# Mutating a nanobody against a sulfurtransferase

The target is a sulfurtransferase from a Gammaproteobacteria bacterium.

Target sequence: MALQLDKNGYLNDLEDWDEDAARQLAQLESIQLTEEHWELIELVRRYHMEFDHVPAMRPLVKWVKKIAGPGKGNSIYLHKLFPVSPARQLARISGLPKPTKCL

Starting nanobody, numbered sequentially along the chain: QVQLQESGGGLVQAGGSLRLSCAGSGRTSSTTAMAWFRQAPGKEREFVSSIFWSDGSTVYRDSVKGRFTIARDNAANAVYLQMNSLKPEDTAVYYCAALDLTRLKKYWGQGTQVTVSS

Predicted starting complex, target first:
């Protein structure tokens, strides 16, 4: 099913997101989703549900470290999975809004 | 359908304790976590604590960490929030919520008032 994306490549309607949408978005980012990617997708969607916004890189690293441990909650691990820009790529693939703050 | 009922609120002196419960917080195929939120008059509803069904992991708002404890009781099909060392700033309506991460939806209870007097 074709995705409806805005000019920045994010889903127009967050309710249209499912696993197939995530895989299509990942393909647009040249990423093949693994179990490690799906774990992070769940964590960032959880963050959004709890705090009503999308984390920038530093809060994302802290969040992943808190829930999944320091072996995964670090910039090296996140860039291995999302090579261009982890906070941006993860938000897009997870069907979340574009991150609004860059610090 | 998820149906949530909070109880255990009331009036308490600063330094006191209350235990909130959320009945009917049973797991459905679409719910992955339970959470407590609170809303003081004139303020936005804010996250307090959550617990995930899959691994039991818990999260706390920084201002309540060390004072509040979220726990589940699978036998009673309930989630609890133990609130110790209460401060007047904790005064709010407390809401239980079931979280569906697939749909990004929260299912709210009716709320229970907690009032902490100085």
């Amino acid at each position: 099913m074709a995705l409806q994306l805005d000019k920045n490549g994010y889903l127009n309607d967050l309710e249209d997101w499912d696993e197939d949408a995530a895989r299509q978005l990942a393909q647009l980012e040249s990423i093949q989703l693994t179990e490690e990617h799906w774990e992070l997708i769940e964590l960032v969607r959880r963050y959004h549900m709890e705090f009503d916004h999308v984390p920038a890189m530093r809060p994302l690293v802290k969040w992943v470290k808190k829930i999944a441990g320091p072996g995964k909650g670090n910039s090296i691990y996140l860039h291995k999975l999302f090579p261009v820009s982890p906070a941006r790529q993860l938000a897009r693939i997870s069907g979340l809004p574009k991150p609004t703050k860059c610090l | 359908q998820v149906q949530l009922q909070e109880s255990g609120g009331g009036l308490v002196q600063a330094g006191g304790s209350l235990r909130l419960s959320c009945a009917g917080s049973g797991r459905t195929s679409s719910t992955t976590a339970m959470a407590w939120f609170r809303q003081a008059p004139g303020k936005e509803r804010e996250f307090v604590s959550s617990i995930f069904w899959s691994d039991g992991s818990t999260v706390y708002r920084d201002s309540v960490k060390g004072r509040f404890t979220i726990a589940r009781d699978n036998a009673a099909n309930a989630v609890y929030l133990q609130m110790n060392s209460l401060k007047p700033e904790d005064t709010a309506v407390y809401y239980c919520a079931a979280l569906d991460l697939t749909r990004l939806k929260k299912y709210w209870g009716q709320g229970t008032q907690v009032t902490v007097s100085s």

Every structure and every change in binding described here is a computed prediction, with nothing measured.

## Thr31Ile, Thr32Asn, Trp53Leu, Leu99Phe

The binder's Thr31 and Thr32 in CDR1 and Trp53 in CDR2 make no consistent target contact, while Leu99 in CDR3 rests against target Met49.

Predicted affinity decreases relative to the starting design, which remains the running best. The variant cannot be placed reliably on the target, so the responsible mutation is unknown.

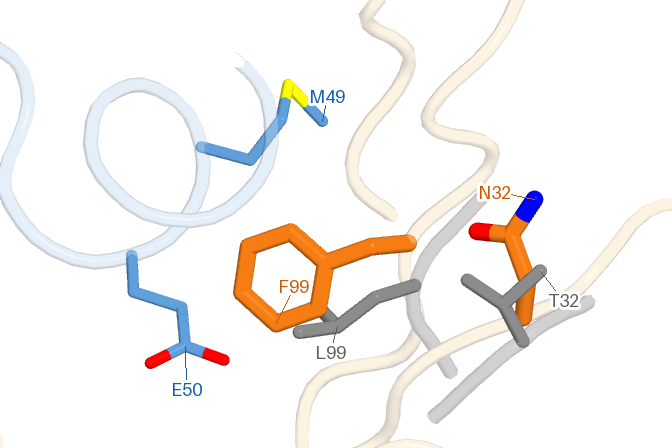
Leu99Phe and Thr32Asn, with old side chains in gray, new ones in orange, and target Met49 and Glu50 in blue. These views use one predicted model apiece and draw its polar contacts as dashes; some don't hold up in repeat predictions, and the text doesn't count them.

## Asp100Ser, Leu101Phe, Lys106Ser

In CDR3, Asp100 grazes target Met49. Leu101 lies against target Arg46 and Met49 and makes a backbone hydrogen bond to Arg45. Lys106 leans on target Met49, hydrogen-bonds to its backbone and forms a salt bridge with target Asp52.

This variant is predicted to bind more weakly than the running best. Its contacts are uncertain, but a short, neutral serine cannot keep lysine's salt bridge, which may contribute.

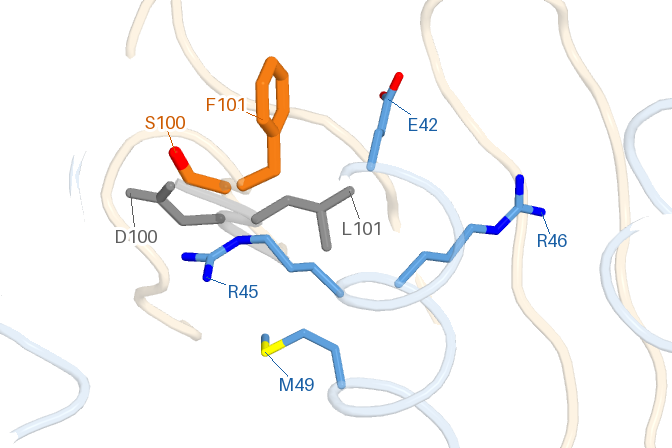
Leu101Phe and Asp100Ser with target Glu42, Arg45, Arg46 and Met49.

## Ser50Arg, Asp100Arg, Thr102His

Ser50 in CDR2 hydrogen-bonds to target Glu50. In CDR3, Asp100 brushes target Met49, and Thr102 bonds through its backbone to target Arg45.

The mutations are predicted to diminish binding, and no dependable structure emerges. Arginine could in principle pair with target Glu50, but two bulky positive side chains may be unwelcome near target Arg45 and Arg46.

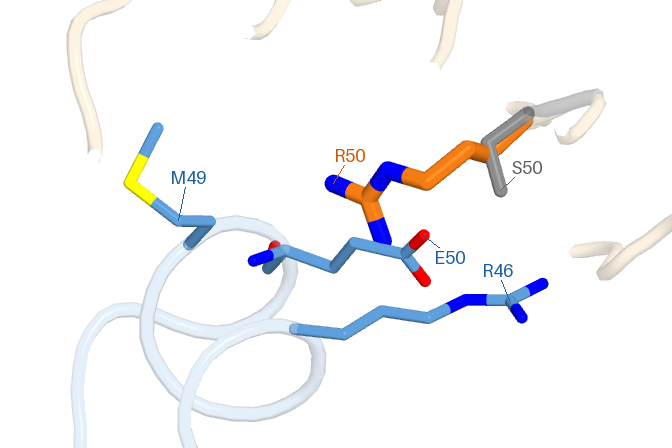
Ser50Arg with target Arg46, Met49 and Glu50.

## Ser57Ile, Asp100Tyr, Arg103Lys, Lys105Leu

Ser57 in CDR2 hydrogen-bonds to target Arg46. The CDR3 residues make only glancing contact, Arg103 with target Arg45 and the other two with target Met49.

Predicted affinity falls. The new arrangement is unresolved, though losing the hydroxyl at position 57 is one plausible cost.

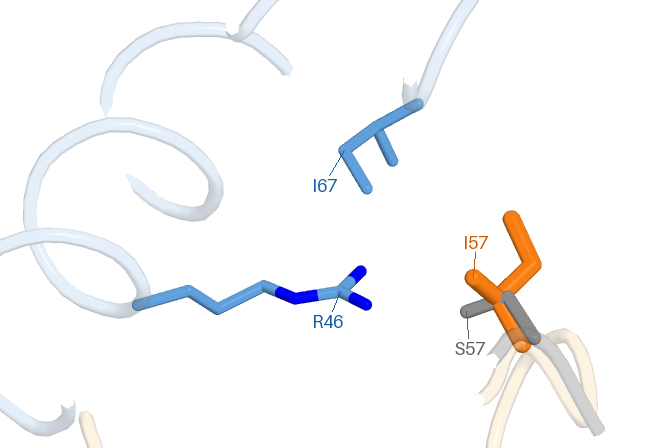
Ser57Ile with target Arg46 and Ile67.

## Ser57Trp, Asp100Tyr, Leu101Trp

Aromatic residues replace Ser57, which bonds to target Arg46, Asp100, which skims target Met49, and Leu101, which lies against both.

The result is weaker predicted binding, without a trustworthy model of the complex. Three large side chains may need more room than this stretch of target helix offers.

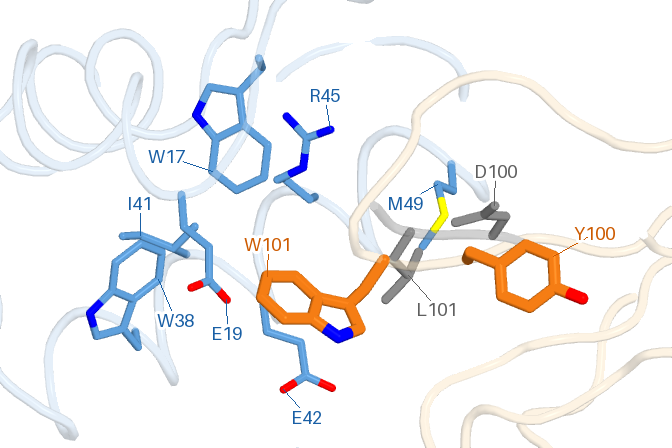
Leu101Trp and Asp100Tyr with target residues including Glu42, Arg45 and Met49.

## Ser50Asn, Leu99Ile, Lys105Val, Lys106Glu

Ser50 bonds to target Glu50. Leu99, Lys106 and, faintly, Lys105 touch target Met49, and Lys106 also pairs with target Asp52.

Predicted affinity drops below that of the running best. Although the geometry is unclear, charge reversal is a suspect, since glutamate at 106 would be expected to repel target Asp52.

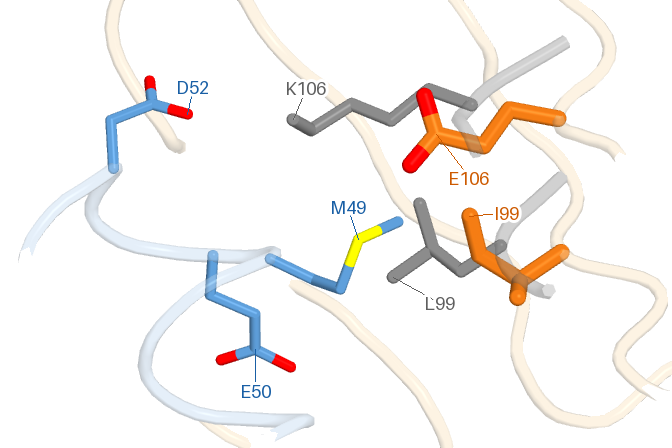
Lys106Glu and Leu99Ile with target Met49, Glu50 and Asp52.

## Ser50Glu, Phe52Ser, Asp100Asn, Leu101Phe

Phe52 in CDR2 and Leu101 both press against target Arg46. Ser50 bonds to target Glu50, and Asp100 just reaches target Met49.

Together, these mutations are predicted to diminish binding. No firm contacts can be assigned, but a glutamate at binder position 50 could put like charges where a hydrogen bond was.

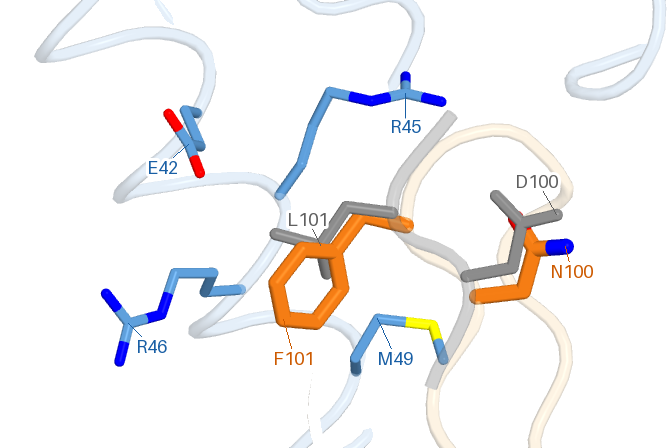
Leu101Phe and Asp100Asn with target Glu42, Arg45, Arg46 and Met49.

## Ser50Tyr, Phe52Tyr, Leu104Tyr, Lys106Leu

Ser50 and Phe52 meet target Glu50 and Arg46, respectively. In CDR3, Leu104 nestles among target Arg45, Met49 and Leu96, while Lys106 pairs with target Asp52.

The variant is predicted to bind more weakly, and its placement is doubtful. Leucine cannot form the salt bridge, and the tyrosines may crowd sites that hold smaller residues.

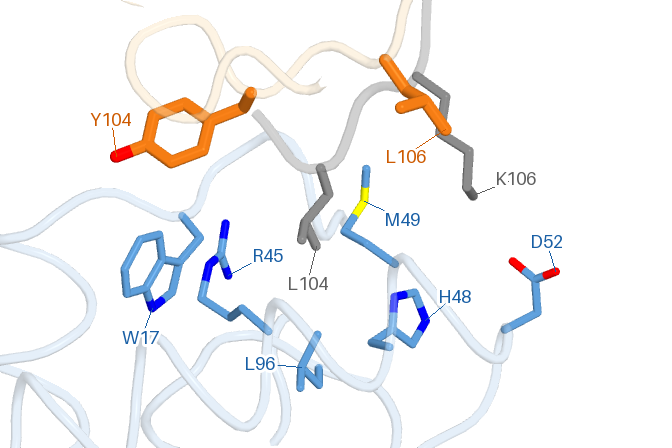
Leu104Tyr and Lys106Leu with target residues including Arg45, Met49, Asp52 and Leu96.

## Ser57Asn, Leu99Phe, Leu101Gln

Ser57 hydrogen-bonds to target Arg46, and both CDR3 leucines lie against target Met49.

Predicted affinity decreases. With no reliable structure to inspect, one guess is that polar glutamine is a poorer neighbor than leucine for the nonpolar methionine.

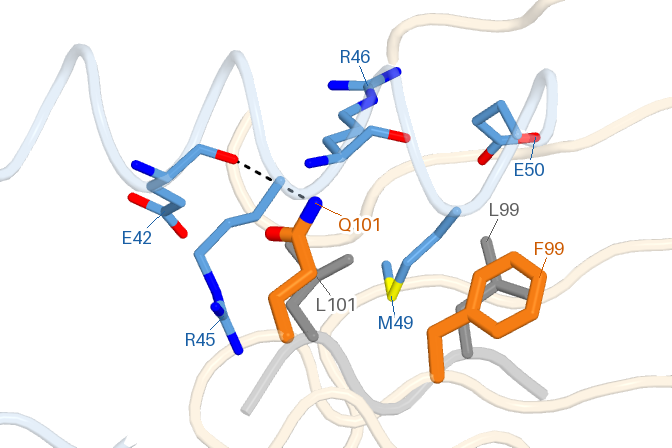
Leu101Gln and Leu99Phe with target residues including Arg46, Met49 and Glu50.

## Ala33Val, Phe52Asp, Ser57Thr, Leu99Phe

Ala33 in CDR1 has no lasting target contact. Phe52 rests on target Arg46, Ser57 hydrogen-bonds to it, and Leu99 touches target Met49.

Predicted affinity is essentially unchanged, so the starting design stays the running best.

Val33 now reaches target Arg46, and the binder's new Asp52 forms a salt bridge with that arginine. Thr57 bonds to it through the backbone and touches target Ile67. Phe99 contacts target Met49 and Glu50, and the binder's Phe37 also meets that glutamate. These gains may be offset because binder Asp52 sits near the like charge of target Glu42.

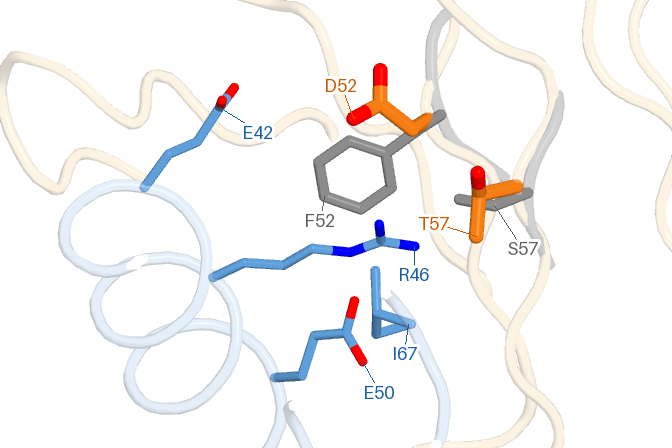
Ser57Thr and Phe52Asp with target Glu42, Arg46, Glu50 and Ile67.

## Phe52Asp, Ser57Lys, Lys106Arg

Phe52 and Ser57 both engage target Arg46, while Lys106 links target Met49 and Asp52.

Binding is predicted to weaken, and the complex is poorly defined. Lysine at 57 may repel target Arg46, and arginine at 106 keeps the charge but perhaps not the fit.

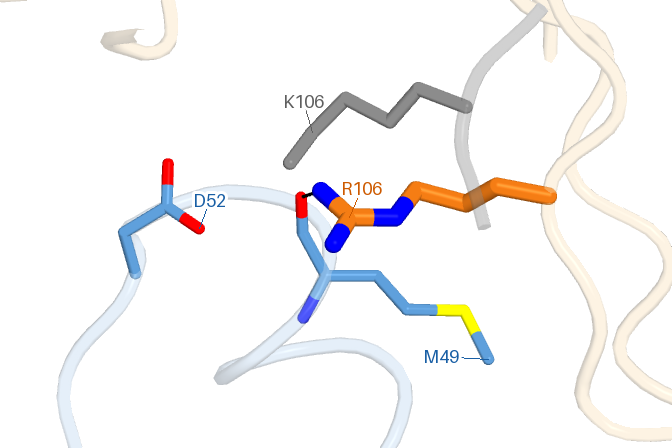
Lys106Arg with target Met49 and Asp52.

## Phe52Leu, Asp100Thr, Leu104Phe

Phe52 lies on target Arg46, Asp100 grazes target Met49, and Leu104 fits among target Arg45, Met49 and Leu96.

This combination lowers predicted affinity. No clear contacts are available to explain why, though a rigid ring at 104 might fit less well than leucine.

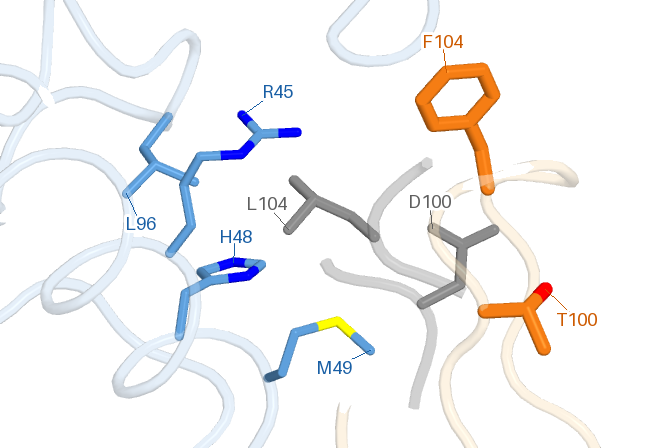
Leu104Phe and Asp100Thr with target Arg45, His48, Met49 and Leu96.

## Ser50Arg, Phe52Leu, Thr102Gly

Ser50 bonds to target Glu50, Phe52 touches target Arg46, and the Thr102 backbone bonds to target Arg45.

The variant is predicted to bind more weakly, with no settled position on the target. Arginine may be too large for position 50, and glycine could loosen CDR3.

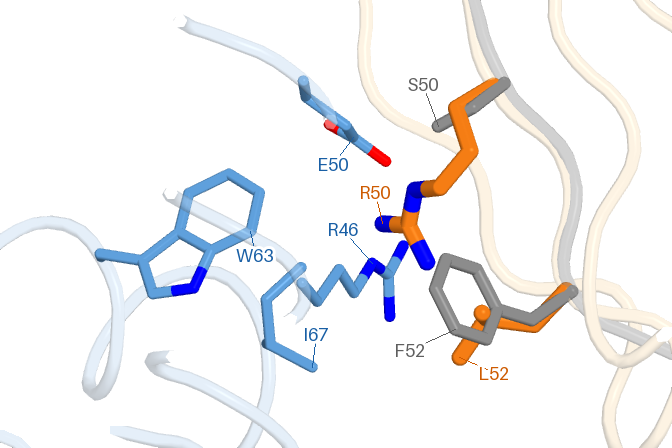
Ser50Arg and Phe52Leu with target Arg46, Glu50, Trp63 and Ile67.

## Ser57Gly, Thr102Ile, Lys106Ile

All three residues make polar contacts: Ser57 with target Arg46, the Thr102 backbone with target Arg45, and Lys106 with target Met49 and Asp52.

Predicted affinity declines. The structure is uncertain, but removing both the hydroxyl at 57 and the charge at 106 probably costs useful interactions.

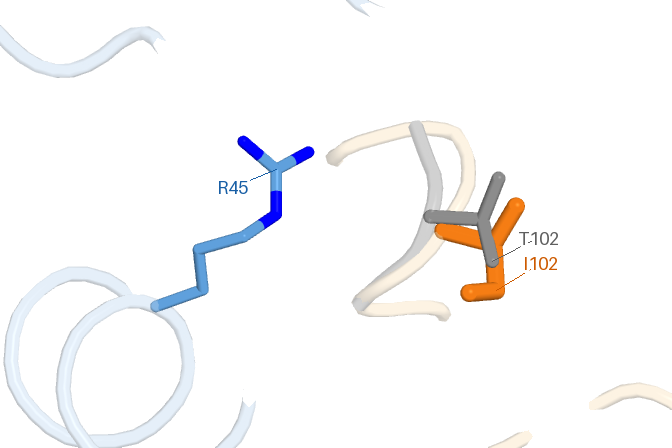
Thr102Ile with target Arg45.

## Ala33Val, Phe52His, Ser57Thr

Ala33 makes no regular contact, while Phe52 leans on target Arg46 and Ser57 hydrogen-bonds to it.

Predicted affinity increases greatly, and all three mutations are carried forward in the new running best.

Val33 sits against target Arg46, and Thr57 bonds to that arginine through both backbone and side chain. His52 only brushes target Glu42 and Arg46, while the unchanged Leu101 gains contact with that glutamate.

A closer fit around target Arg46 is a likely reason. However, Val33 and Thr57 also appear alongside Phe52Asp and Leu99Phe with no net gain. Histidine may help by avoiding a negative charge beside target Glu42, or keeping Leu99 may matter; the comparison cannot separate these.

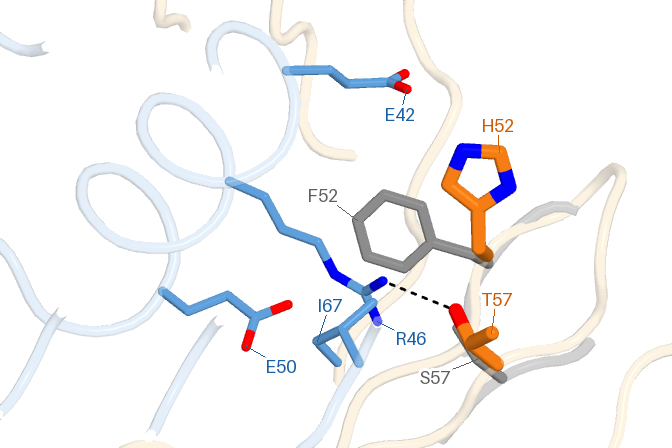
Ser57Thr and Phe52His with target Glu42, Arg46, Glu50 and Ile67.

## Thr32Phe, Val33Ala, Arg103Ser, Lys105Tyr

In the running best, Val33 contacts target Arg46. Thr32, Arg103 and Lys105 lightly touch target Glu42, Arg45 and Met49, respectively.

These mutations are predicted to diminish binding sharply, and none is kept. No credible complex results. Returning to alanine probably removes support for target Arg46, but the other three changes could share the blame.

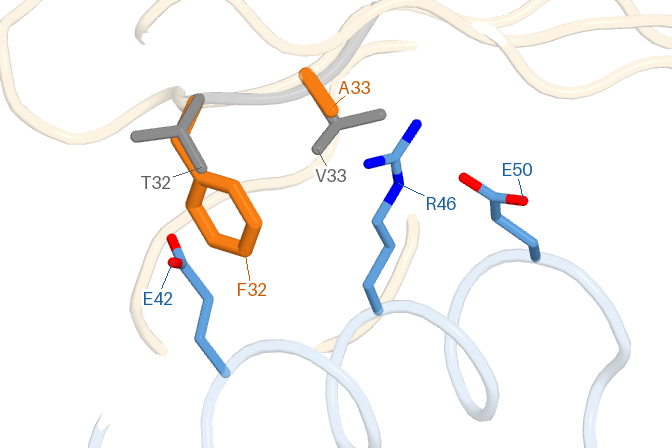
Thr32Phe and Val33Ala with target Glu42, Arg46 and Glu50.

## Thr32Asn, Trp53Leu, Asp100Asn, Thr102Lys

Thr32 and Asp100 skim target Glu42 and Met49, respectively. Trp53 has no stable target contact, and Thr102 bonds through its backbone to target Arg45.

This variant is predicted to bind more tightly and becomes the running best.

Lys102 keeps the backbone bond and adds a salt bridge to target Glu19. Asn32 and Asn100 remain marginal, and Leu53 finds no steady partner. The long lysine's reach to an acidic residue is the likeliest explanation, although no variant tests it alone.

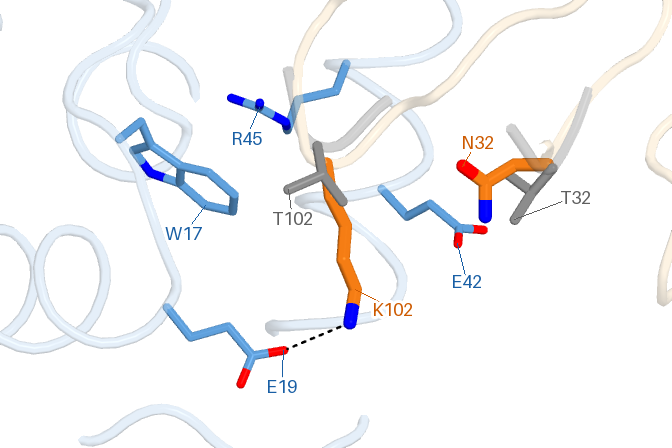
Thr102Lys and Thr32Asn with target Trp17, Glu19, Glu42 and Arg45.

## The final design

The best design overall carries Thr32Asn, Ala33Val, Phe52His, Trp53Leu, Ser57Thr, Asp100Asn and Thr102Lys. It is predicted to bind far more tightly than the starting nanobody, with a confidently modelled interface.

Final sequence: QVQLQESGGGLVQAGGSLRLSCAGSGRTSSTNVMAWFRQAPGKEREFVSSIHLSDGTTVYRDSVKGRFTIARDNAANAVYLQMNSLKPEDTAVYYCAALNLKRLKKYWGQGTQVTVSS

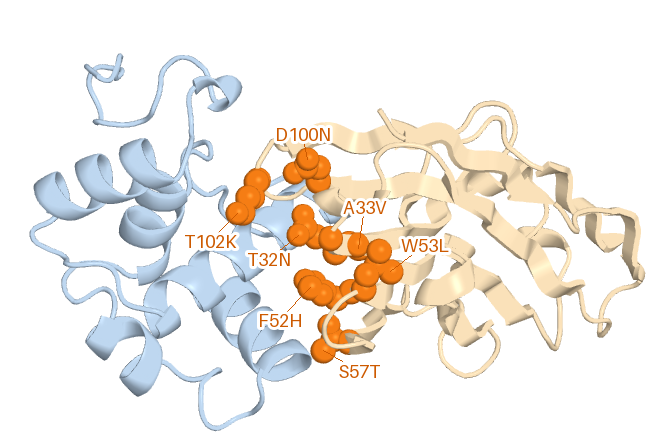
The whole final complex, with the target in pale blue, the binder in pale orange and side chains that differ from the start as orange spheres.

## What this target wants from a binder

The predictions favor a close fit to the target helix running from Glu42 to Phe51. Around target Arg46, they favor a compact nonpolar valine at binder position 33 and small hydroxyl-bearing residues at 50 and 57. In the final model, Ser50 and Thr57 both hydrogen-bond to that arginine, Ser50 also bonds to target Glu50, and His52 bonds to target Glu42.

Target Met49 is covered by the binder's leucines at 99, 101 and 104. Nonpolar contact continues with framework Phe47 against target Phe51 and Val59 against target Trp63. Binder lysines at 102, 105 and 106 pair with target Glu19, Glu15 and Asp52, respectively, while the backbone at 101 and 102 holds target Arg45.

Because mutations come in groups, the cautions are inferences. Every variant that replaces binder Ser50, Leu101, Leu104, Lys105 or Lys106 is predicted to bind more weakly, as is every one that changes Ser57 to something other than threonine. The predictions favor keeping those side chains, and avoiding bulky residues at 50 and 57, aromatic rings at 101 and 104, and negative charges beside target Glu42, Glu50 or Asp52.